The target is a YokE-like PH domain-containing protein from Steroidobacteraceae, possibly a single domain of it. Its site combines helices and loops, with aromatic and aliphatic side chains among basic ones. The binder is an antibody Fv.

Target sequence: MSDWPHSVIQAAVLQYIRSHLKQSDWSFTQLGVVHDALARVIQLNPGELCVVSCFIDGQRWYVMTTTRVFGIYRGTRFEFSPLHVRKCIWGDFKQEGRVQIEVAEVQLIGGDKVTLAYEAGFASIAPIYYERFWHTRYPTLPRD

Starting design: VH: EVTLKESGPALVKPTQTLTLTCTFSGFSLKTVFIGVGWIRQPPGKALEWLANILSIFGKQYNPSLKNRLTISKDTSKNQVVLTMTNMDPVDTATYYCARVDDGPFDVWGQGTMVTVSS VL: DIQMTQSPSSLSASVGDRVTITCLASEDIFLFLAWYQQKPGKAPKLLIYAASTLQSGVPSRFSGSGSGTDYTLTISSLQPEDFATYYCQQDFVLPLTFGGGTKVEIK

Co-folded model of the target and the binder:
Amino acid sequence: MSDWPHSVIQAAVLQYIRSHLKQSDWSFTQLGVVHDALARVIQLNPGELCVVSCFIDGQRWYVMTTTRVFGIYRGTRFEFSPLHVRKCIWGDFKQEGRVQIEVAEVQLIGGDKVTLAYEAGFASIAPIYYERFWHTRYPTLPRD
Amino acid sequence: EVTLKESGPALVKPTQTLTLTCTFSGFSLKTVFIGVGWIRQPPGKALEWLANILSIFGKQYNPSLKNRLTISKDTSKNQVVLTMTNMDPVDTATYYCARVDDGPFDVWGQGTMVTVSS
Amino acid sequence: DIQMTQSPSSLSASVGDRVTITCLASEDIFLFLAWYQQKPGKAPKLLIYAASTLQSGVPSRFSGSGSGTDYTLTISSLQPEDFATYYCQQDFVLPLTFGGGTKVEIK
Repeated sequence: MSDWPHSVIQAAVLQYIRSHLKQSDWSFTQLGVVHDALARVIQLNPGELCVVSCFIDGQRWYVMTTTRVFGIYRGTRFEFSPLHVRKCIWGDFKQEGRVQIEVAEVQLIGGDKVTLAYEAGFASIAPIYYERFWHTRYPTLPRD
Repeated sequence: EVTLKESGPALVKPTQTLTLTCTFSGFSLKTVFIGVGWIRQPPGKALEWLANILSIFGKQYNPSLKNRLTISKDTSKNQVVLTMTNMDPVDTATYYCARVDDGPFDVWGQGTMVTVSS
Repeated sequence: DIQMTQSPSSLSASVGDRVTITCLASEDIFLFLAWYQQKPGKAPKLLIYAASTLQSGVPSRFSGSGSGTDYTLTISSLQPEDFATYYCQQDFVLPLTFGGGTKVEIK
């Protein structure tokens, strides 16, 4: 993974996500680009490319890139590598509770936990399959 | 312990609809990336994927068979049901259900042989 | 669709031999490749996923390697219980597709 160009990584993760989509006209989530609301206030590192971005409001957003996940949940900033994720708990990702926005708990190697909000329903594939790509291809811990 | 078992008729006639049931235990279809898939294998031939039902997205079908396949689940009975319409002798095969766990098929049922003949 | 081509289709080997089986994908699958073992009359058993990660309970004589379109299953010292048919499968994109199989027989 770490030896591949960012453009190759981005293309692979997007192809993985898009192969499993049914719809992509989502309210808060965008693929392959930094959400317009964030584009003027965040900067990516040299060569770093966006895979998924989600902007719900100024207190709930994330950007998932070829190297990291970062954002804000209710005033708390977070940043982590997708390679350091031990497990994610996604909640009601299918909108069975009629909620358009759900909250995920990301459990990191070393015991730290991160909370982020994401768009439920069909859009939930974007953050969920982003995480799955890294863990299926480069598992860092046993998944139990 | 995770187990899956296929049940259904051993013999069907051409044009009939095949209904197969996968009864499973030891896991839940509510877990992300957990699902049940169906794979078939004609005698002496390679494996062919038919359909998955997953917690995310629900249902996925092999496009070469899409108009003939329907997959559904009954979570109260821990069952997944596959139907395949308009059966033909070329559909004679062993049919497997298997758990999808974060990628491949990690636990398989024993399989059930279905013969399509007059 | 991504087509998976296995070679050889069959091979004969003796107990103790090193065996290699090749799987070629028609396009890059980014390590989303699984290997299965199937004995006559039995269901397939998952051996390896993510190209090189051994499934729990699989003996260490099995190993997987490769990248891009070219993947290999290796059995370092063939045992009597390893005479079987082996299948590769990509799980990168839909439809999920299997290789044609490689039958490993006693010489």

The complexes are modeled and the outcomes predicted from them; neither is measured. H: and L: mark the binder's heavy and light chains, and unprefixed residues belong to the target. Numbering is sequential along each chain.

## Design 1: L:Phe92

What happens when L:p.Phe92Met replaces a ring in CDR-L3 with a flexible chain?

Prediction: The mutation is predicted to weaken binding relative to the start. L:Phe92 rests against Ala12, Gln15, Tyr16 and Phe133. Methionine cannot be placed reliably, so lost aromatic packing is only a plausible explanation.

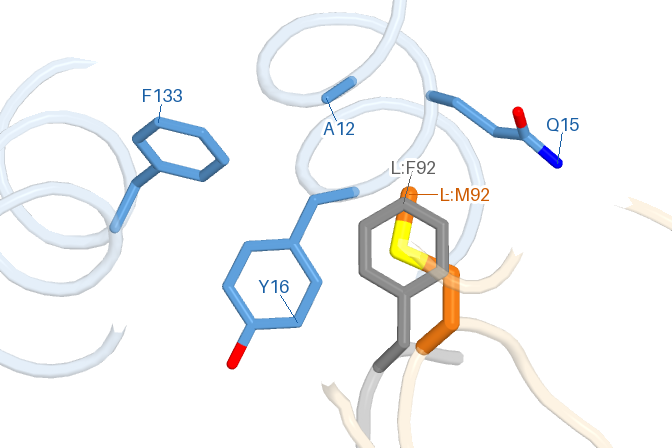
L:p.Phe92Met, with the old side chain gray, the new one orange, and target Ala12, Gln15, Tyr16 and Phe133 blue. These views use one predicted model apiece and draw its polar contacts as dashes; the text follows the consensus of the predictions, so the two can differ.

## Design 2: H:Lys30

How does a charge reversal in CDR-H1, H:p.Lys30Asp, fare?

Prediction: It is predicted to be beneficial and is carried forward. The lysine grazes Phe93, whereas aspartate grazes Lys94. With so little contact, a more favorable charge near Lys94 may be responsible.

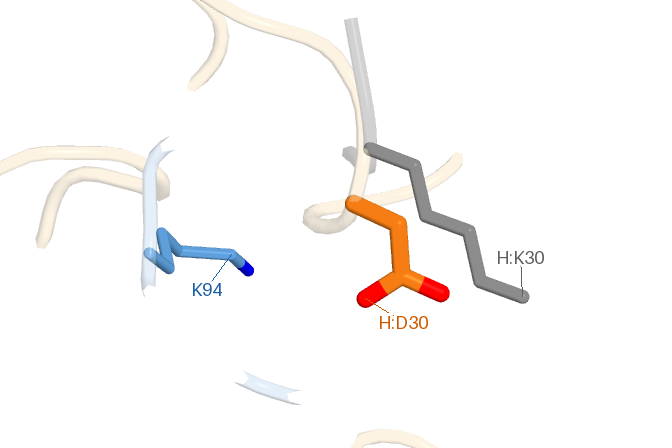
H:p.Lys30Asp beside target Lys94.

## Design 3: H:Ser55 and H:Gly58

What follows from enlarging CDR-H2 side chains with H:p.Ser55Met and H:p.Gly58Leu?

Prediction: The pair is predicted to stabilize the complex, and both mutations stay. H:Ser55's backbone hydrogen bond to Lys94 gives way to methionine packing against Phe93, Ile125 and Ile128. H:Leu58 reaches Phe122, where glycine has no steady partner, and H:Phe57 replaces H:Ile56 against Phe93. Burying more nonpolar surface probably helps, though neither mutation can be credited alone.

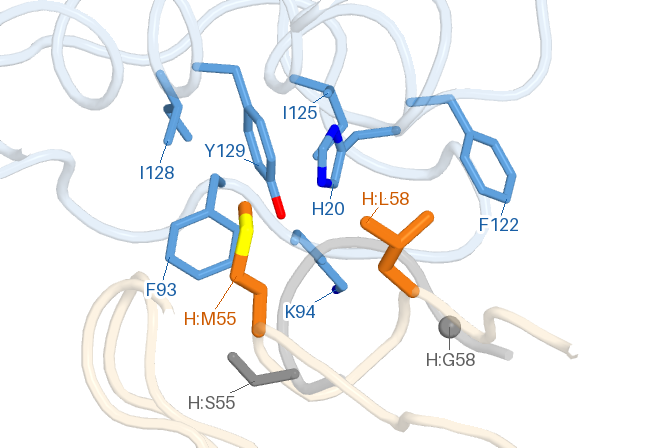
H:p.Ser55Met and H:p.Gly58Leu with target Phe93, Lys94, Phe122, Ile125 and Ile128.

## Design 4: L:Thr53

What does the long, charged side chain of L:p.Thr53Arg do in CDR-L2?

Prediction: This design is superior by the score and becomes the best design so far. Threonine only brushes Pro139, while arginine lies against it. That extra reach seems to outweigh H:Met55 losing contact with Ile125 and Ile128.

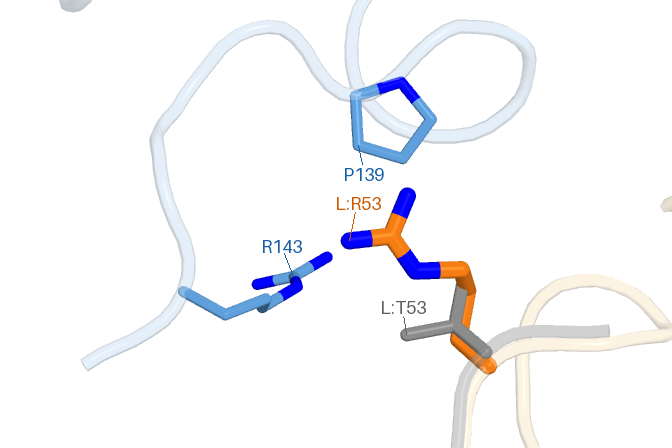
L:p.Thr53Arg near target Pro139 and Arg143.

## Design 5: H:Val32 and H:Val100

How do H:p.Val32Trp in CDR-H1 and H:p.Val100Gln in CDR-H3 perform together?

Prediction: The combination is predicted to be deleterious and is dropped. Tryptophan keeps valine's contacts with Trp90 and Phe93 and adds Ile89, while H:Met55 gains Ile128 and Tyr129. Neither residue at H:100 steadily touches the target. These contacts explain neither the loss nor which mutation causes it.

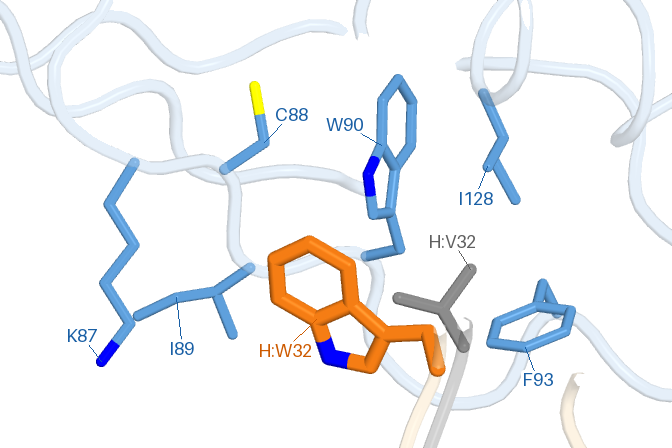
H:p.Val32Trp with target Ile89, Trp90 and Phe93.

## Design 6: H:Met55

What if H:p.Met55Trp puts a large aromatic group in CDR-H2?

Prediction: It is predicted to weaken binding greatly, so methionine stays. Methionine touches Phe93, and tryptophan adds Ile128 and Tyr129. However, H:Ile56 shifts from Lys94 to Phe93 and Ile125, H:Phe57 loses Phe93, and L:Leu94 loses His20. The rigid indole may gain its contacts at the expense of the overall fit.

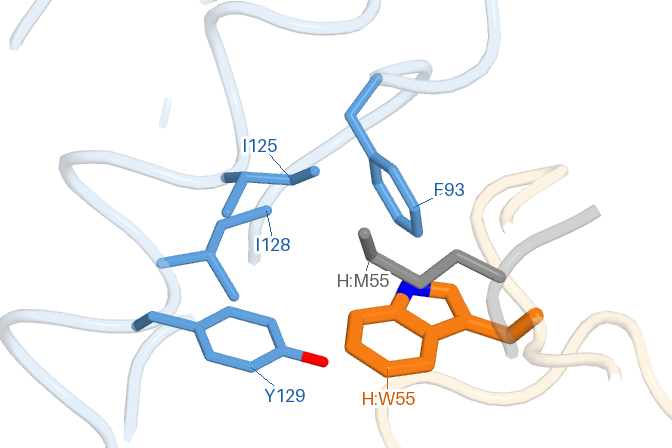
H:p.Met55Trp among target Phe93, Ile125, Ile128 and Tyr129.

## Design 7: L:Phe32

How does the interface respond to a positive charge in CDR-L1, from L:p.Phe32Arg?

Prediction: The mutation is predicted to destabilize the complex severely and is not kept. Phenylalanine sits against Tyr16, Phe133 and Thr136. Arginine touches and hydrogen-bonds to Tyr16 and Thr136 but loses Phe133. Those bonds probably cannot repay the lost ring packing and the cost of partly burying a charge.

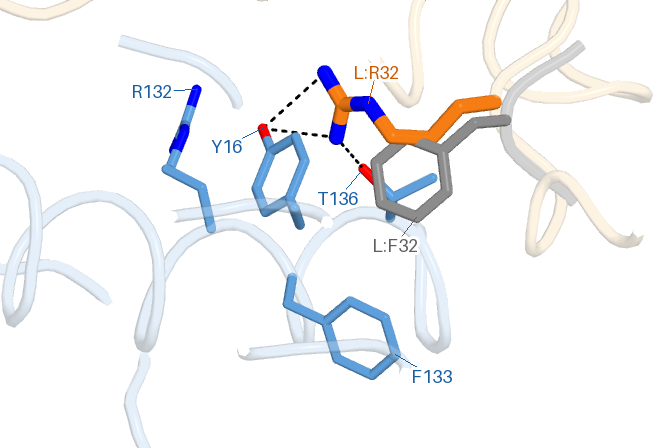
L:p.Phe32Arg with target Tyr16, Arg132, Phe133 and Thr136.

## Design 8: L:Glu27

Does exchanging an acid for a ring in CDR-L1, L:p.Glu27Tyr, matter?

Prediction: The exchange is predicted to be neutral, and glutamate stays. Its hydrogen bond to Gln15 disappears, and tyrosine finds no lasting contact. That bond may be worth little because water can replace it.

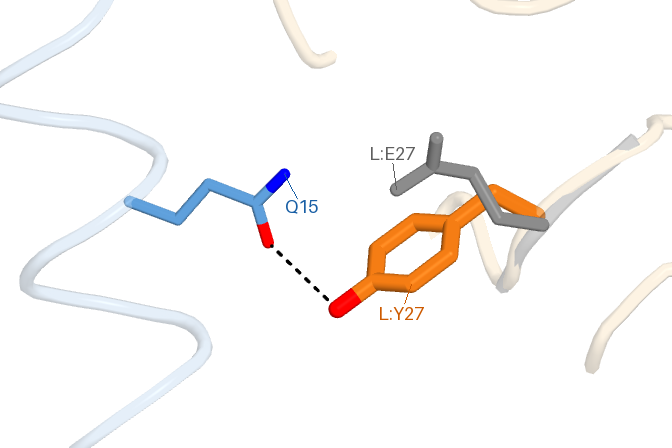
L:p.Glu27Tyr near target Gln15.

## Design 9: H:Met55 and H:Phe57

What happens when H:p.Met55Trp comes with H:p.Phe57Asp, also in CDR-H2?

Prediction: By the score, the pair is inferior to the best design so far. Tryptophan adds Ile125 and Tyr129 to the Phe93 contact. H:Phe57 covers Phe93, Lys94, Gly121 and Phe122, whereas aspartate merely skims Phe122. H:Ile56 repacks, and light-chain contacts with Gln15 and His20 are lost. Either mutation could contribute, and neither is kept.

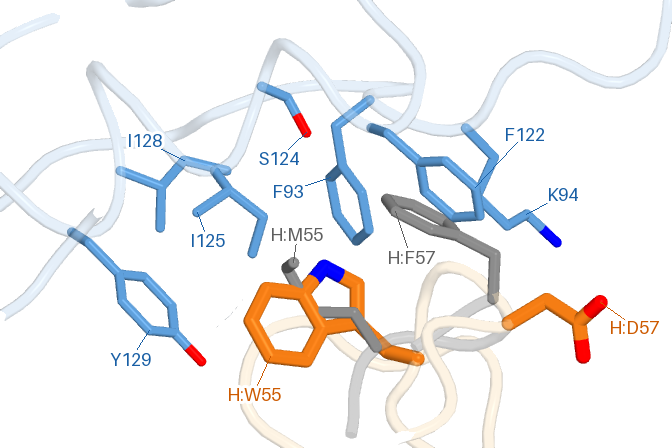
H:p.Met55Trp and H:p.Phe57Asp with target Phe93, Lys94, Phe122, Ile125 and Tyr129.

## Design 10: H:Leu58

What is the effect of an unbranched side chain in CDR-H2, from H:p.Leu58Met?

Prediction: Binding is predicted to weaken, so leucine remains. Leucine now nestles against Ile125, while methionine only brushes His20 and Tyr129. The branched shape appears to suit this spot better.

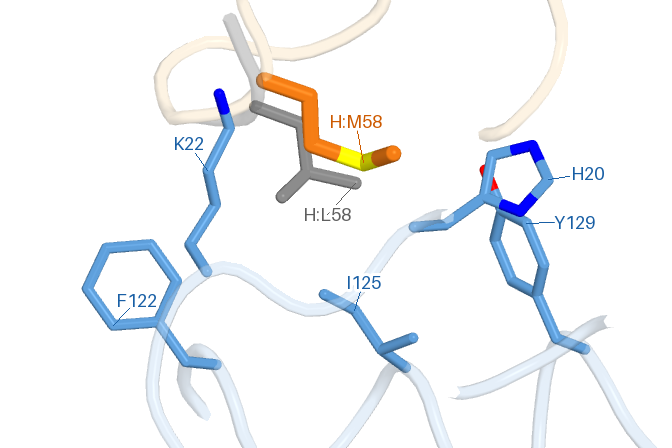
H:p.Leu58Met with target His20, Ile125 and Tyr129.

## Design 11: L:Leu94

How does an aromatic replacement in CDR-L3, L:p.Leu94Tyr, compare?

Prediction: It is predicted to strengthen binding and joins the best design so far. Both residues make a backbone hydrogen bond to Ser19 and lean on His20. The unchanged partners leave the gain unexplained, although a flat ring may match histidine better.

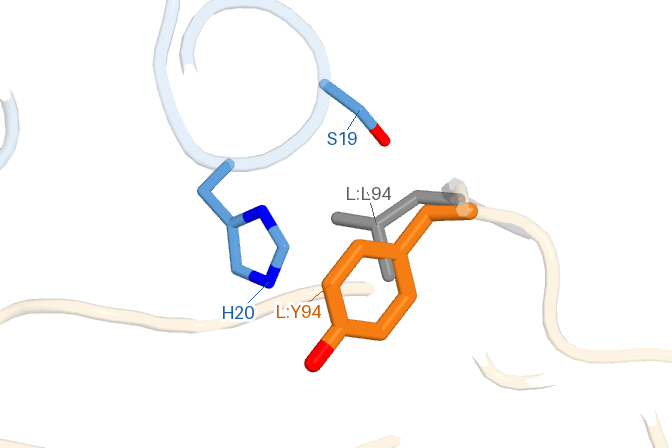
L:p.Leu94Tyr beside target Ser19 and His20.

## Design 12: H:Leu58 and H:Gly103

What results from pairing H:p.Leu58Met with H:p.Gly103Trp in CDR-H3?

Prediction: Together they are predicted to destabilize the complex, and both are dropped. Tryptophan reaches Thr136, where glycine has no steady contact, but methionine gives up leucine's hold on Ile125. This agrees with design 10, leaving tryptophan's own effect unknown.

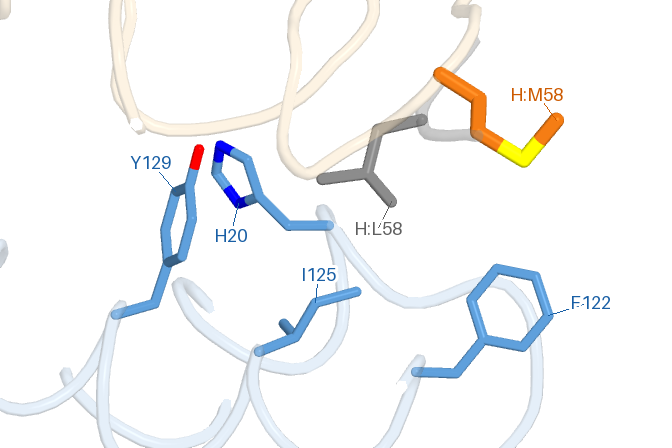
H:p.Leu58Met with target His20, Phe122, Ile125 and Tyr129.

## Design 13: H:Met55

With L:Tyr94 in place, how does H:p.Met55Trp fare?

Prediction: It is again predicted to be deleterious and is set aside. Methionine here touches Phe93 and Lys94. Tryptophan contacts Phe93, Ile128 and Tyr129 and hydrogen-bonds to Tyr129. The richer contacts do not explain the loss, but bulk remains a possible cause.

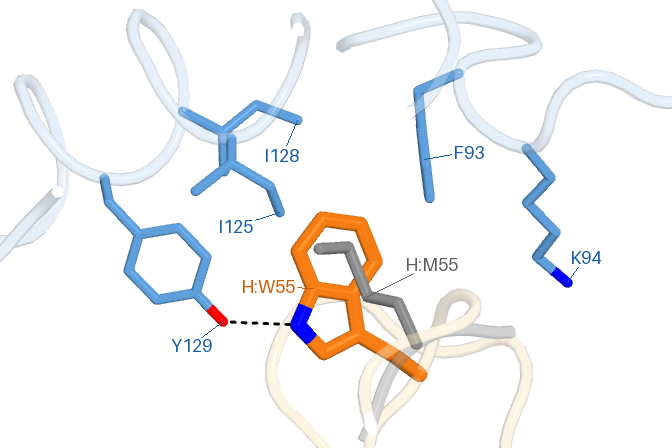
H:p.Met55Trp with target Phe93, Lys94, Ile128 and Tyr129.

## Design 14: L:Glu27

What does shortening the acid with L:p.Glu27Asp do?

Prediction: The design is about level by the score and is not adopted. Aspartate loses the Gln15 hydrogen bond, L:Leu31 leaves Arg137, and L:Arg53 loses a hydrogen bond to the Pro139 backbone. These interactions apparently contribute little.

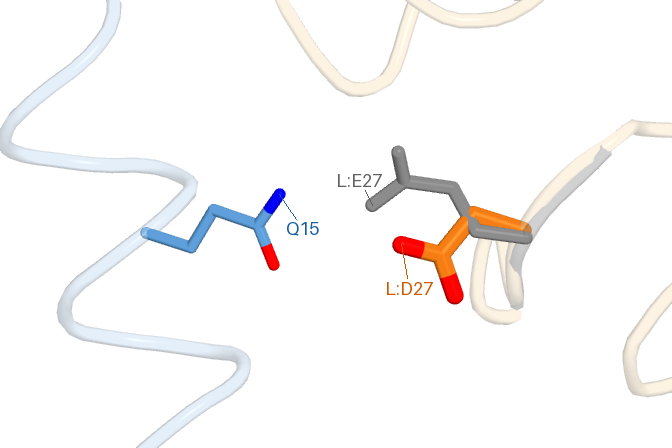
L:p.Glu27Asp near target Gln15.

## Design 15: L:Phe30

What if L:p.Phe30His swaps one ring for another in CDR-L1?

Prediction: The swap is predicted to weaken binding, so phenylalanine stays. It contacts Trp4, Val8, Ala12 and Phe133, and histidine keeps all but Val8. A smaller, more polar ring probably suits this hydrophobic patch less well.

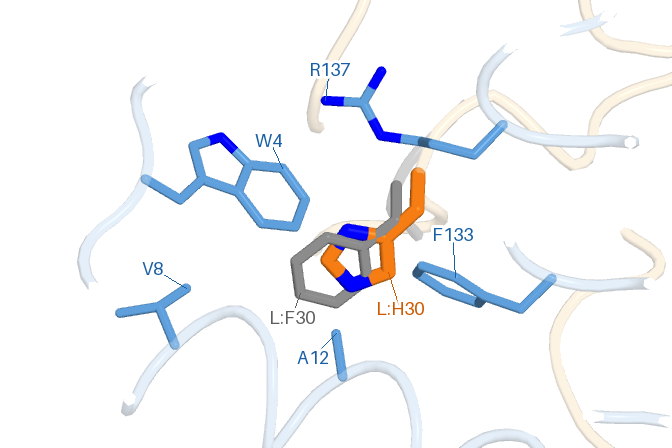
L:p.Phe30His among target Trp4, Val8, Ala12 and Phe133.

## Design 16: H:Phe33

How does adding an acid to CDR-H1 through H:p.Phe33Asp turn out?

Prediction: The result is inferior by the score and is not retained. Phenylalanine lies across Ile128, Tyr129 and Arg132, while aspartate hardly reaches Arg132. H:Val32 picks up Ile128, and L:Leu31 loses Arg137. A nearby opposite charge seems a poor substitute for ring packing.

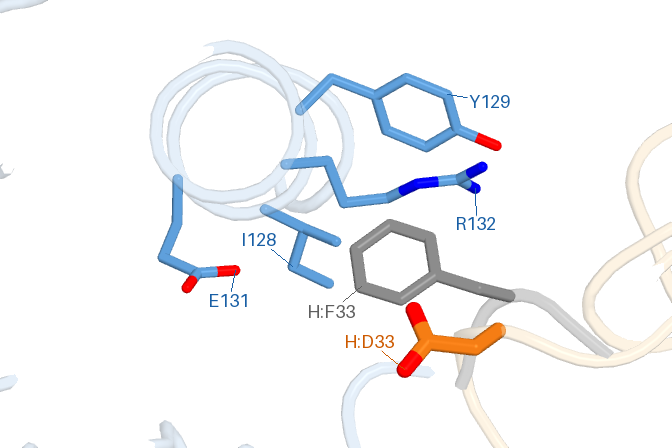
H:p.Phe33Asp with target Ile128, Tyr129 and Arg132.

## What this target wants

The overall best is design 11, far superior to the start by the score and with a confidently modeled interface. It carries H:p.Lys30Asp, H:p.Ser55Met, H:p.Gly58Leu, L:p.Thr53Arg and L:p.Leu94Tyr.

Final design: VH: EVTLKESGPALVKPTQTLTLTCTFSGFSLDTVFIGVGWIRQPPGKALEWLANILMIFLKQYNPSLKNRLTISKDTSKNQVVLTMTNMDPVDTATYYCARVDDGPFDVWGQGTMVTVSS VL: DIQMTQSPSSLSASVGDRVTITCLASEDIFLFLAWYQQKPGKAPKLLIYAASRLQSGVPSRFSGSGSGTDYTLTISSLQPEDFATYYCQQDFVYPLTFGGGTKVEIK

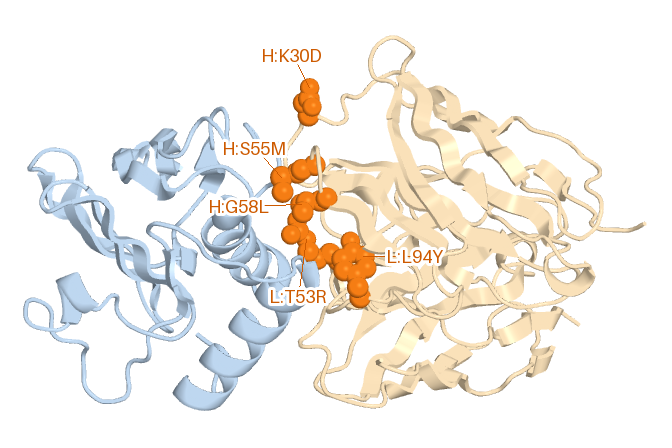
The final complex, with the target pale blue, the binder pale orange and side chains that differ from the start as orange spheres.

The predictions favor aromatic rings against the target's helices: L:Phe30, L:Phe32 and L:Phe92 around Ala12, Tyr16 and Phe133, H:Phe33 across Ile128, Tyr129 and Arg132, and L:Tyr94 at His20. In CDR-H2 they favor nonpolar side chains of particular shapes, with flexible H:Met55 at Phe93 and branched H:Leu58 at Ile125, alongside H:Phe57 at Phe122. Charge is favored at H:Asp30 near Lys94 and at L:Arg53 against Pro139, while L:27 tolerates both replacements tried.

They disfavor trading the interface phenylalanines for polar or flexible residues, as well as tryptophan at H:55 and methionine at H:58. In these models, a side chain's fit appears to matter more than how many contacts it adds.